# Nanobody substitutions against a DUF2508 domain-containing protein from Clostridiaceae

Target sequence: MNKNRILNILFENVKYTNEQREILDELERAKLEWKIASEYFEQVNEPELIDYAIYKEETAKAKFMHYLSKAKEKDIEIDYKYCLNRFSS

Starting nanobody, numbered sequentially along the chain: QVKLEESGGGLVQAGRSLRLSCAASEHLDSLYSMGWFRQAPGKERESVAVISISISALSYADSVKGRFTISRDNAKKTLYLQMNSLKPEDTAVYYCAAKRRSDLDSASWGQGTQVTVSS

Computed backbone of the complex, before any changes:
């Protein structure tokens, strides 16, 4: 729906640089992808798809961890207790 | 709209601490973002601390960095603001606000809790 989730979704006056906003957008997308892949794995019931579901979830997690590392490098403060819960989005 | 109820305000001496609580009527994971805002008499409402719910990215106003900490407890459906090293200029009505994932164009606001910091 929105063109820039950080600009339209967080409250006004939140001060992130453009680089930080891009990282946050990718991190949000990666978190959602990870959640979706985790839900797919829990629901897969065809034996020939189990390996696919595992790799799909691991790929999504790796992408999320990559952008989480970028967030740390660019001084984005994160509360990791809830950030690392793949079902919290 | 989500209902939000602030508590924990009061009168304190400068240098002391307060913890504000904001109880939500629904699970926090249904929300996109939450934050604390404040309004001093004769001034516009300003953001104090904001959290994105899904990734828990935190942002603070420059005037409160290092002194205030936003946090949450999902089991209690509650957002917190720990306010340390309070200064008279922190005196304001503090509001909790939230945006739902289903309605990003509007925010729900609490009624506010008064914080007064004396010298």
């Amino acid at each position: 729906m929105n063109k820039n989730r950080i600009l339209n979704i967080l409250f006004e006056n939140v001060k992130y640089t453009n680089e930080q906003r891009e990282i946050l957008d990718e991190l949000e997308r990666a978190k959602l992808e990870w959640k979706i892949a985790s839900e797919y794995f829990e629901q897969v019931n065809e034996p020939e798809l189990i390996d696919y579901a595992i790799y799909k979830e691991e790929t999504a997690k790796a992408k999320f961890m990559h952008y989480l590392s970028k967030a740390k490098e660019k001084d984005i403060e994160i509360d990791y207790k809830y950030c690392l819960n793949r079902f919290s989005s | 709209q989500v209902k939000l109820e602030e508590s924990g305000g009061g009168l304190v001496q400068a240098g002391r601490s307060l913890r504000l609580s904001c109880a939500a009527s629904e699970h926090l994971d249904s929300l996109y973002s939450m934050g604390w805002f404040r309004q001093a008499p004769g001034k516009e409402r300003e953001s104090v601390a904001v959290i994105s719910i899904s990734i828990s990215a935190l942002s603070y106003a420059d005037s409160v960095k290092g002194r205030f900490t936003i946090s949450r407890d999902n089991a209690k459906k509650t957002l917190y603001l720990q306010m340390n090293s309070l200064k008279p200029e922190d005196t304001a009505v503090y509001y909790c606000a939230a945006k739902r994932r289903s309605d990003l164009d509007s925010a729900s606001w609490g009624q506010g809790t008064q914080v007064t910091v004396s010298s």

All structures and binding effects here are computational predictions, best read as informed estimates rather than measurements.

## S54R/S56E

In the binder's CDR2, S54 hydrogen-bonded to target E28 and K31, while S56 paired backbone to backbone with target D79. Predicted binding was far weaker after both were replaced, and no reliable pose emerged. Glutamate beside the acidic D79 may have been unfavorable, though neither substitution was isolated.

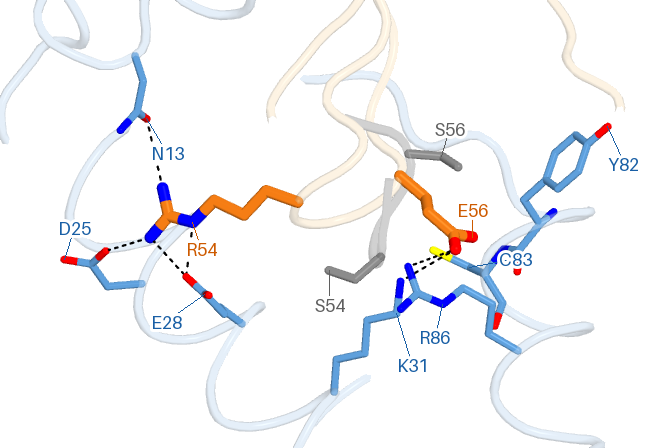
S56E and S54R near target E28, K31 and Y82, with old side chains gray, new ones orange and target residues blue. These views use one predicted model apiece and draw its polar contacts as dashes; the description keeps to bonds found in a majority of the models.

## L58T/R101T

Binder L58, in CDR2, lay against target E77 and D79 and made backbone hydrogen bonds to Y16 and E77. R101, in CDR3, had no consistent contact. This candidate greatly underperformed the starting design in silico. It could not be placed with confidence, perhaps because the shorter, beta-branched threonine supported that backbone pairing poorly.

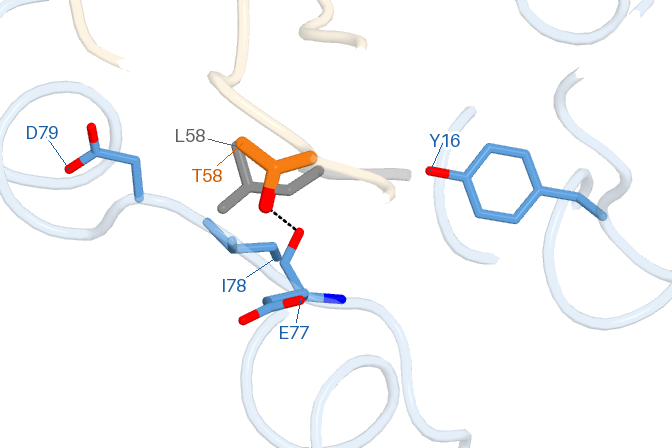
L58T beside target Y16, E77, I78 and D79.

## S54N/S56N

The binder serines facing target E28, K31 and D79 both became asparagine. The pair was expected to reduce affinity sharply, and the model settled on no dependable arrangement. Retaining polarity was evidently not enough to preserve this CDR2 contact.

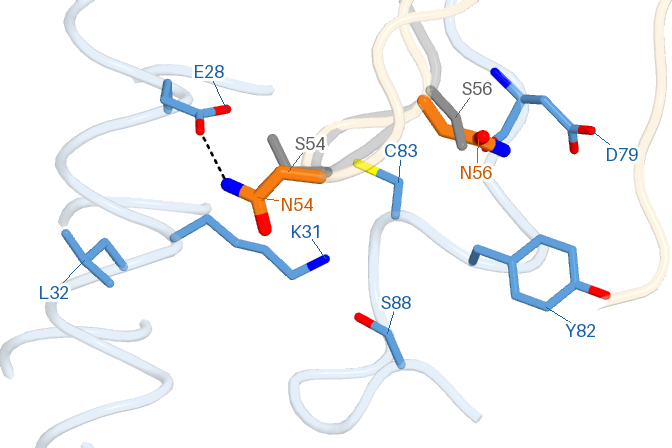
S56N and S54N near target E28, K31 and D79.

## S33P/S52N

Binder S33, in CDR1, touched target F11 and hydrogen-bonded to the I9 backbone, while S52, in CDR2, grazed target L10 and E28. The candidate was expected to be a weaker binder. P33 kept the F11 contact but lost the hydrogen bond, which proline cannot donate, and N52 only brushed E28. Binder N74 also lost its bond to target Y82, and new bonds to target N4 and N8 apparently did not compensate.

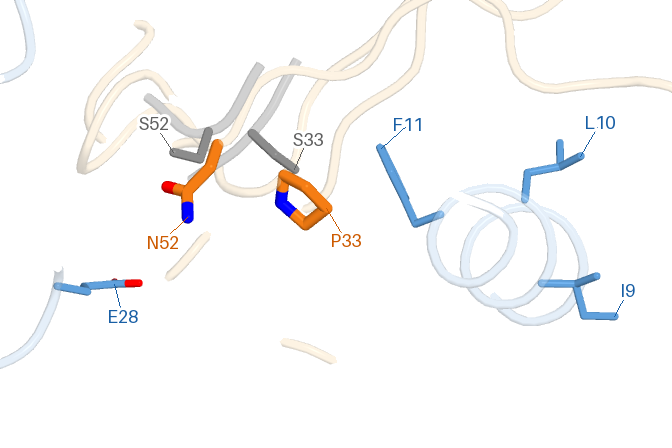
S33P and S52N near target I9, L10, F11 and E28.

## L58N/L104I

Binder L58 sat among target Y16, E77 and D79, whereas L104, in CDR3, only skimmed target N8 and I9. Predicted binding fell steeply, leaving no trustworthy pose. Together with the threonine result, this suggested that position 58 needed more hydrophobic surface, although both tests included a second substitution.

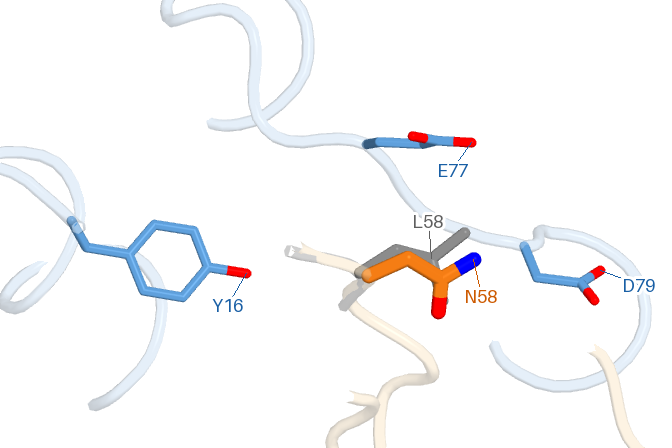
L58N beside target Y16, E77 and D79.

## S52L/K99I

Binder S52 lightly touched target L10 and E28, and K99, in CDR3, rested against target F11. The candidate outperformed the starting design in silico and became the current lead. L52 and binder I55 both reached target L24, I99 met target L7, and framework E46 and S47 gained hydrogen bonds to target N13. Nonpolar side chains probably suited these leucine-rich surfaces better than a hydroxyl and a charge, though the credit could not be divided.

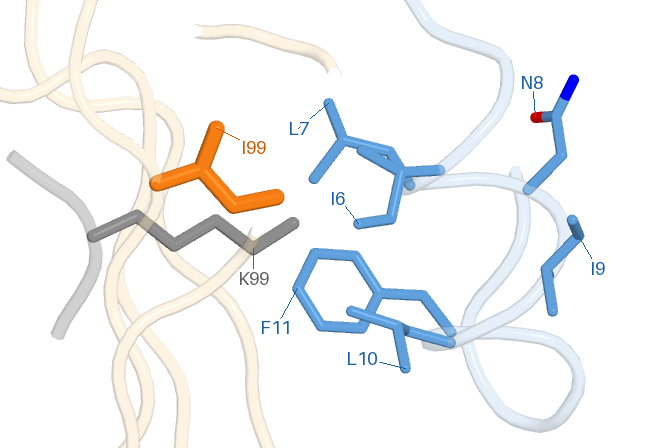
K99I near target L7, L10 and F11.

## S54R/D105Y

Binder S54 bonded to target E28 and K31, and D105, in CDR3, grazed target I6. Predicted binding was essentially unchanged, so the current lead stood. R54 formed a salt bridge with E28, kept the backbone bond to K31 and reached target L32 and S89, while Y105 met target K3 and R5. Losing the bonds to target N13 may have offset these gains. Arginine could fit here, pointing toward S56E as the earlier problem, albeit in a different background.

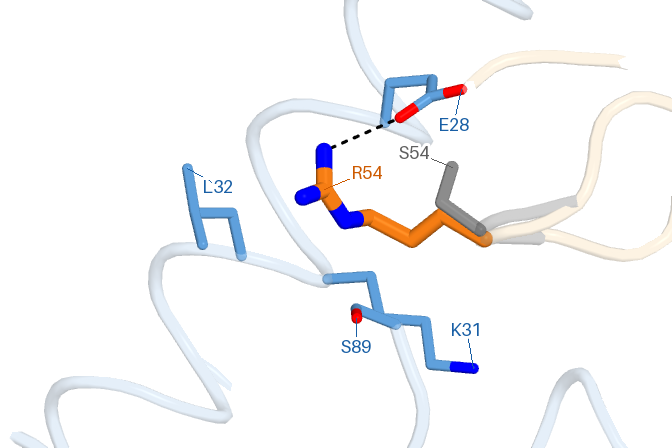
S54R with target E28, K31, L32 and S89.

## L31F/I99V

Binder L31, in CDR1, made no lasting contact, and I99 leaned on target L7. The candidate performed about as well as the current lead in silico and was not kept. F31 found no steady partner, and V99 only grazed L7, suggesting that close packing there mattered little.

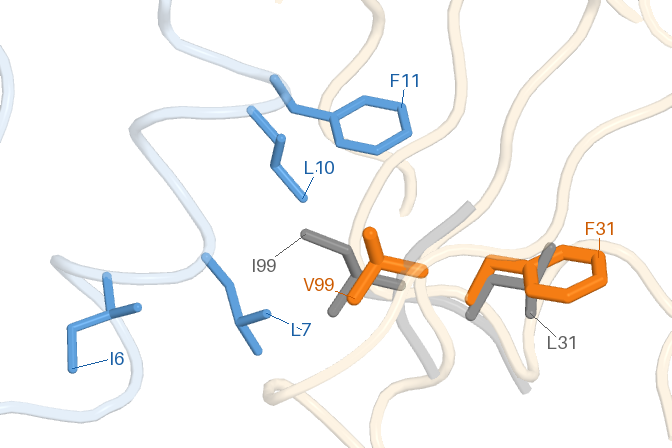
I99V and L31F, with target I6, L7, L10 and F11.

## I99L/S106F

In the binder's CDR3, I99 contacted target L7 and S106 brushed target I6. Expected affinity stayed level, and neither substitution was carried forward. L99 lay against target N8 and F11 and F106 reached target N4, but the framework bonds to target N13 disappeared. The candidate seemed to exchange one set of contacts for an equivalent one.

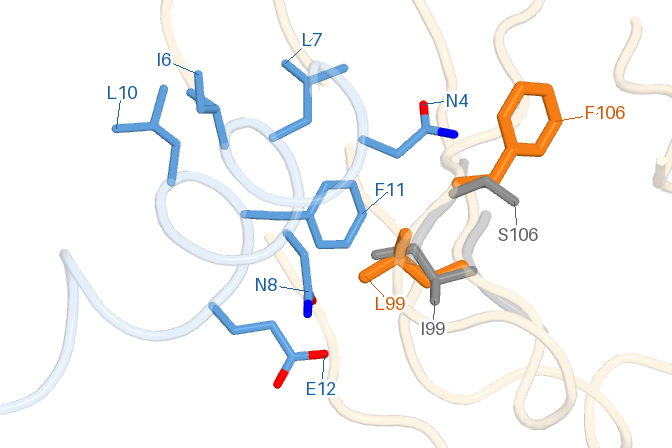
I99L and S106F near target N4, L7, N8 and F11.

## I55L/S56R

Binder I55, in CDR2, nestled against target L24, L27, E28 and K31, next to the pairing of S56 with target D79. This candidate was expected to be a far weaker binder and had no convincing pose. Arginine's charge should have complemented D79, so crowding at 56 or altered branching at 55 was the likelier cause.

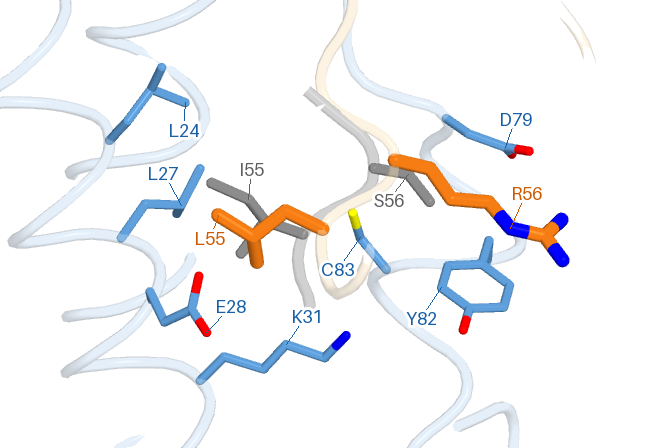
I55L and S56R near target L24, L27, K31 and D79.

## I55T/L104A

Binder I55 covered the target helix from L24 to K31, and L104 touched target K3. Predicted binding was much weaker than for the current lead. T55 retained L27 and E28 but lost L24 and K31, A104 had no stable contact, and binder S54 lost its bond to target E28. Threonine has isoleucine's branching but probably too little hydrophobic surface for this site.

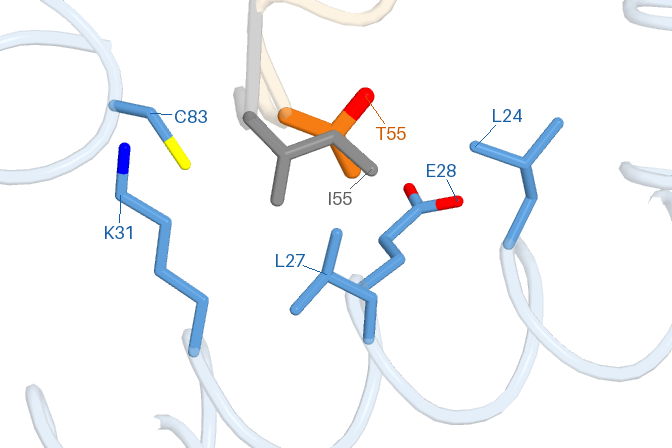
I55T against target L24, L27, E28 and K31.

## V50W/I55F

In the binder's CDR2, V50 touched target F11 and V14, while I55 occupied the patch around target L27. The aromatic pair underperformed badly in silico, yielding no credible complex. Either ring may have been too large for a site already filled by a compact side chain.

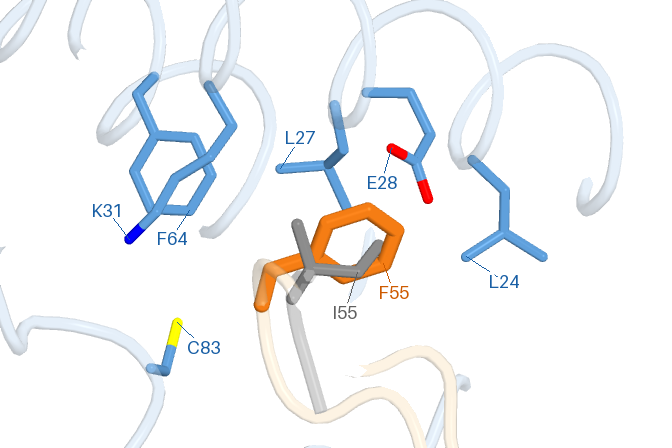
I55F near target L24, L27, K31 and F64.

## S56L/S59D

Binder S56 paired with target D79, and S59, also in CDR2, touched target V14 and Y16 and bonded to the V14 backbone. A large drop in affinity was predicted, with the pose left unresolved. Acidic, neutral polar, basic and hydrophobic replacements at 56 had all accompanied steep losses, implying limited room, although S59D may have contributed.

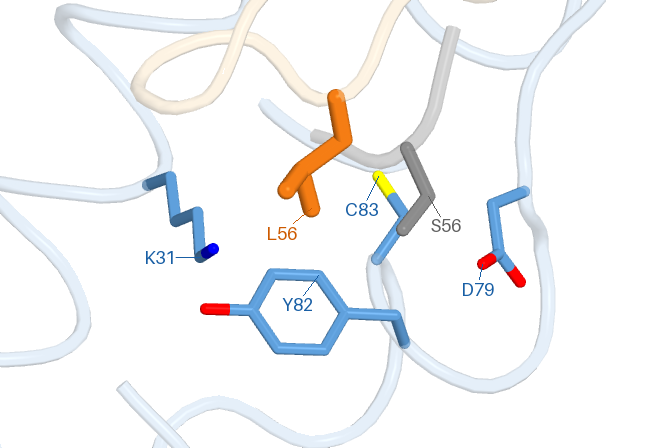
S56L near target K31, D79, Y82 and C83.

## D29S/Y32R

In the binder's CDR1, D29 lay against target S88 and S89, while Y32 bonded to target N4 and touched L7. The substitutions were expected to enhance affinity and joined S52L/K99I in the current lead. R32 formed salt bridges with target E12 and E28, despite the nearby positive R21. S29 scarcely touched S89, but binder I53 and R72 gained contacts with it, and the bonds to target N13 and V14 were lost. The salt bridges, the removal of an acid near the target's C-terminus, or both may have helped.

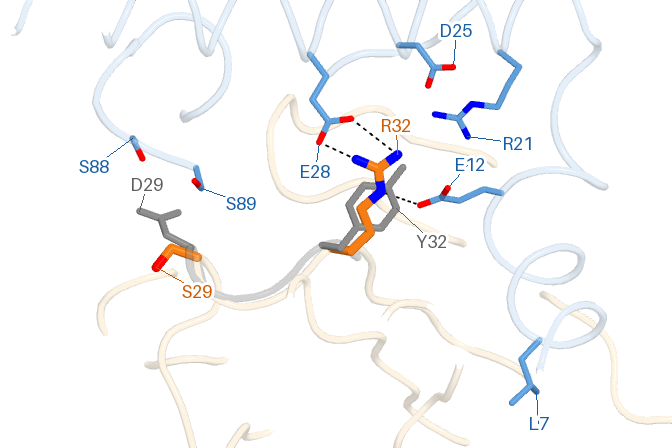
Y32R and D29S near target E12, R21, E28 and S89.

## S54N/S59R

Binder S54 hydrogen-bonded to target E28 and K31, and S59 now touched target K15. Predicted binding was far weaker than for the new lead. N54 kept the backbone bond to K31 but lost the bond to E28, and binder S33 and I99 lost target F11. R59 spread across target V14, K15 and Y16, and binder R101 gained a salt bridge to E28. Since serine and arginine at 54 both engaged E28, asparagine's missing bond may have mattered.

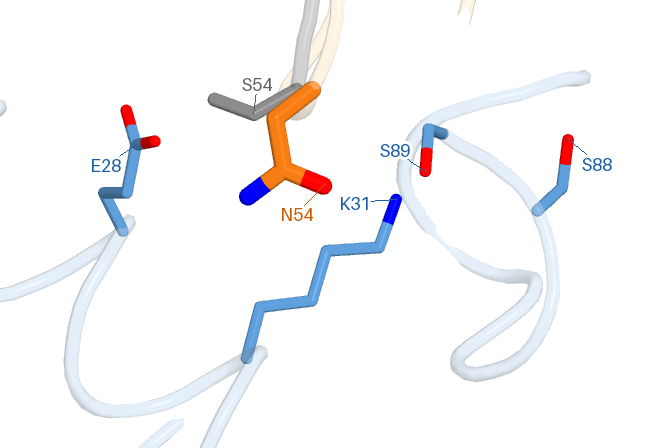
S54N beside target E28, K31, S88 and S89.

## L58F/A98W

Binder L58 bonded through its backbone to target Y16 and E77, and A98, in CDR3, grazed target F11. The candidate underperformed the current lead in silico. F58 preserved those bonds and added target I78, but W98 found no steady contact and binder N74 lost target Y82. The added bulk may have displaced neighboring contacts, though phenylalanine seemed less disruptive at 58 than the polar replacements.

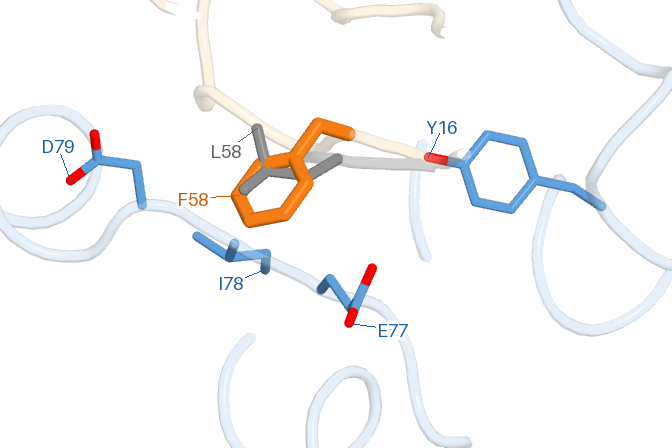
L58F against target Y16, E77, I78 and D79.

## S33N/D105G

Binder S33 touched target F11 and bonded to E12, while D105 rested on target N2. Predicted affinity held steady, and the current lead remained. N33 kept F11 without the E12 bond, G105 skimmed target K3 and I6, and binder W109 gained target L10. Neither the E12 bond nor the aspartate appeared essential.

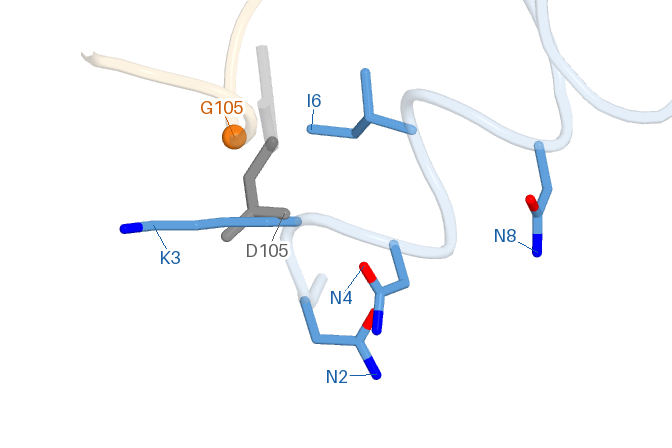
D105G near target N2, K3, I6 and N8.

## S29T/V50G

Binder S29 brushed target S89, and V50 pressed against target F11. This pair was expected to reduce affinity. T29 made firmer contact with S89, but G50 only grazed target L10 and F11, and binder S33 and framework F37 also lost F11. Removing the valine side chain probably loosened the cluster around that ring.

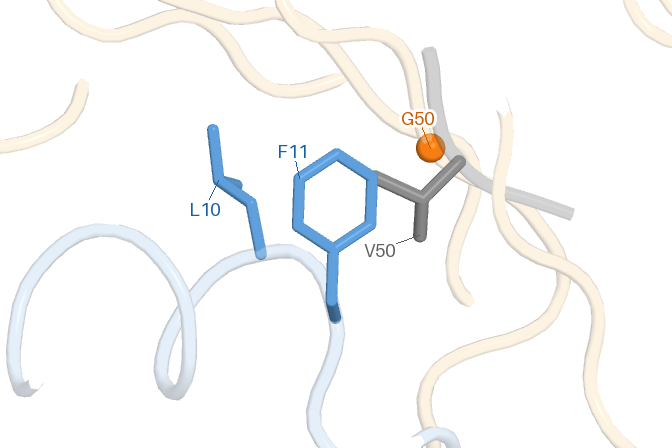
V50G near target L10 and F11.

## R32Y/I99A

Binder R32 formed salt bridges with target E12 and E28, and I99 touched target F11. The candidate roughly matched the current lead in silico and did not replace it. The pose shifted, with Y32 meeting target N8, A99 meeting target L10 and binder F37 leaving F11. The salt bridges thus seemed dispensable when the interface could rearrange.

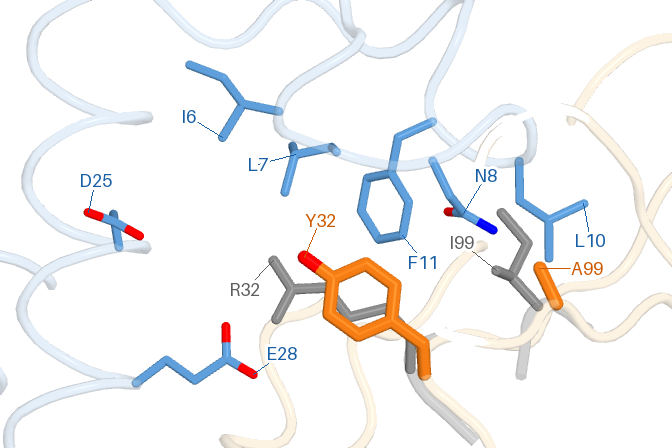
R32Y and I99A near target N8, L10, F11 and E28.

## Final design

The best design overall carried D29S/Y32R/S52L/K99I. Its interface was modelled with confidence, and its predicted binding was far stronger than the starting design's.

Final sequence: QVKLEESGGGLVQAGRSLRLSCAASEHLSSLRSMGWFRQAPGKERESVAVILISISALSYADSVKGRFTISRDNAKKTLYLQMNSLKPEDTAVYYCAAIRRSDLDSASWGQGTQVTVSS

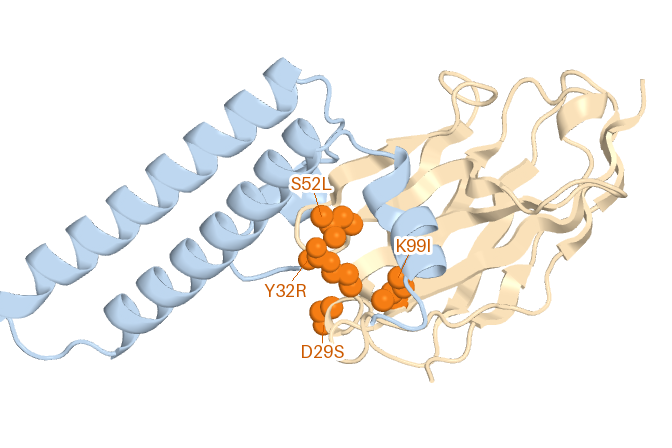
The final complex, with the target pale blue, the binder pale orange and side chains that differ from the start as orange spheres.

## What the target wants from a binder

The predictions favored preserving the core of CDR2, though every inference came from paired substitutions. Binder position 54 suited serine or arginine, which engaged target E28. Position 55 suited isoleucine against target L27 and K31, 56 a small serine pairing with target D79, and 58 leucine beside target Y16 and E77.

Around target F11, the models favored a hydrophobic cluster of binder F37, V50, A97 and I99, with several aliphatic residues tolerated at 99. Leucine at 52 and serine at 29 accompanied the predicted gains. Arginine at 32 complemented target E12 and E28 without being indispensable, and framework R72 and N74 held target Y82 and S89.

The predictions argued against enlarging 56, reshaping 55, making 58 small and polar, or placing asparagine at 54, proline at 33, or glycine or tryptophan at 50. Extra aromatic contacts with the target's N-terminus brought no predicted benefit.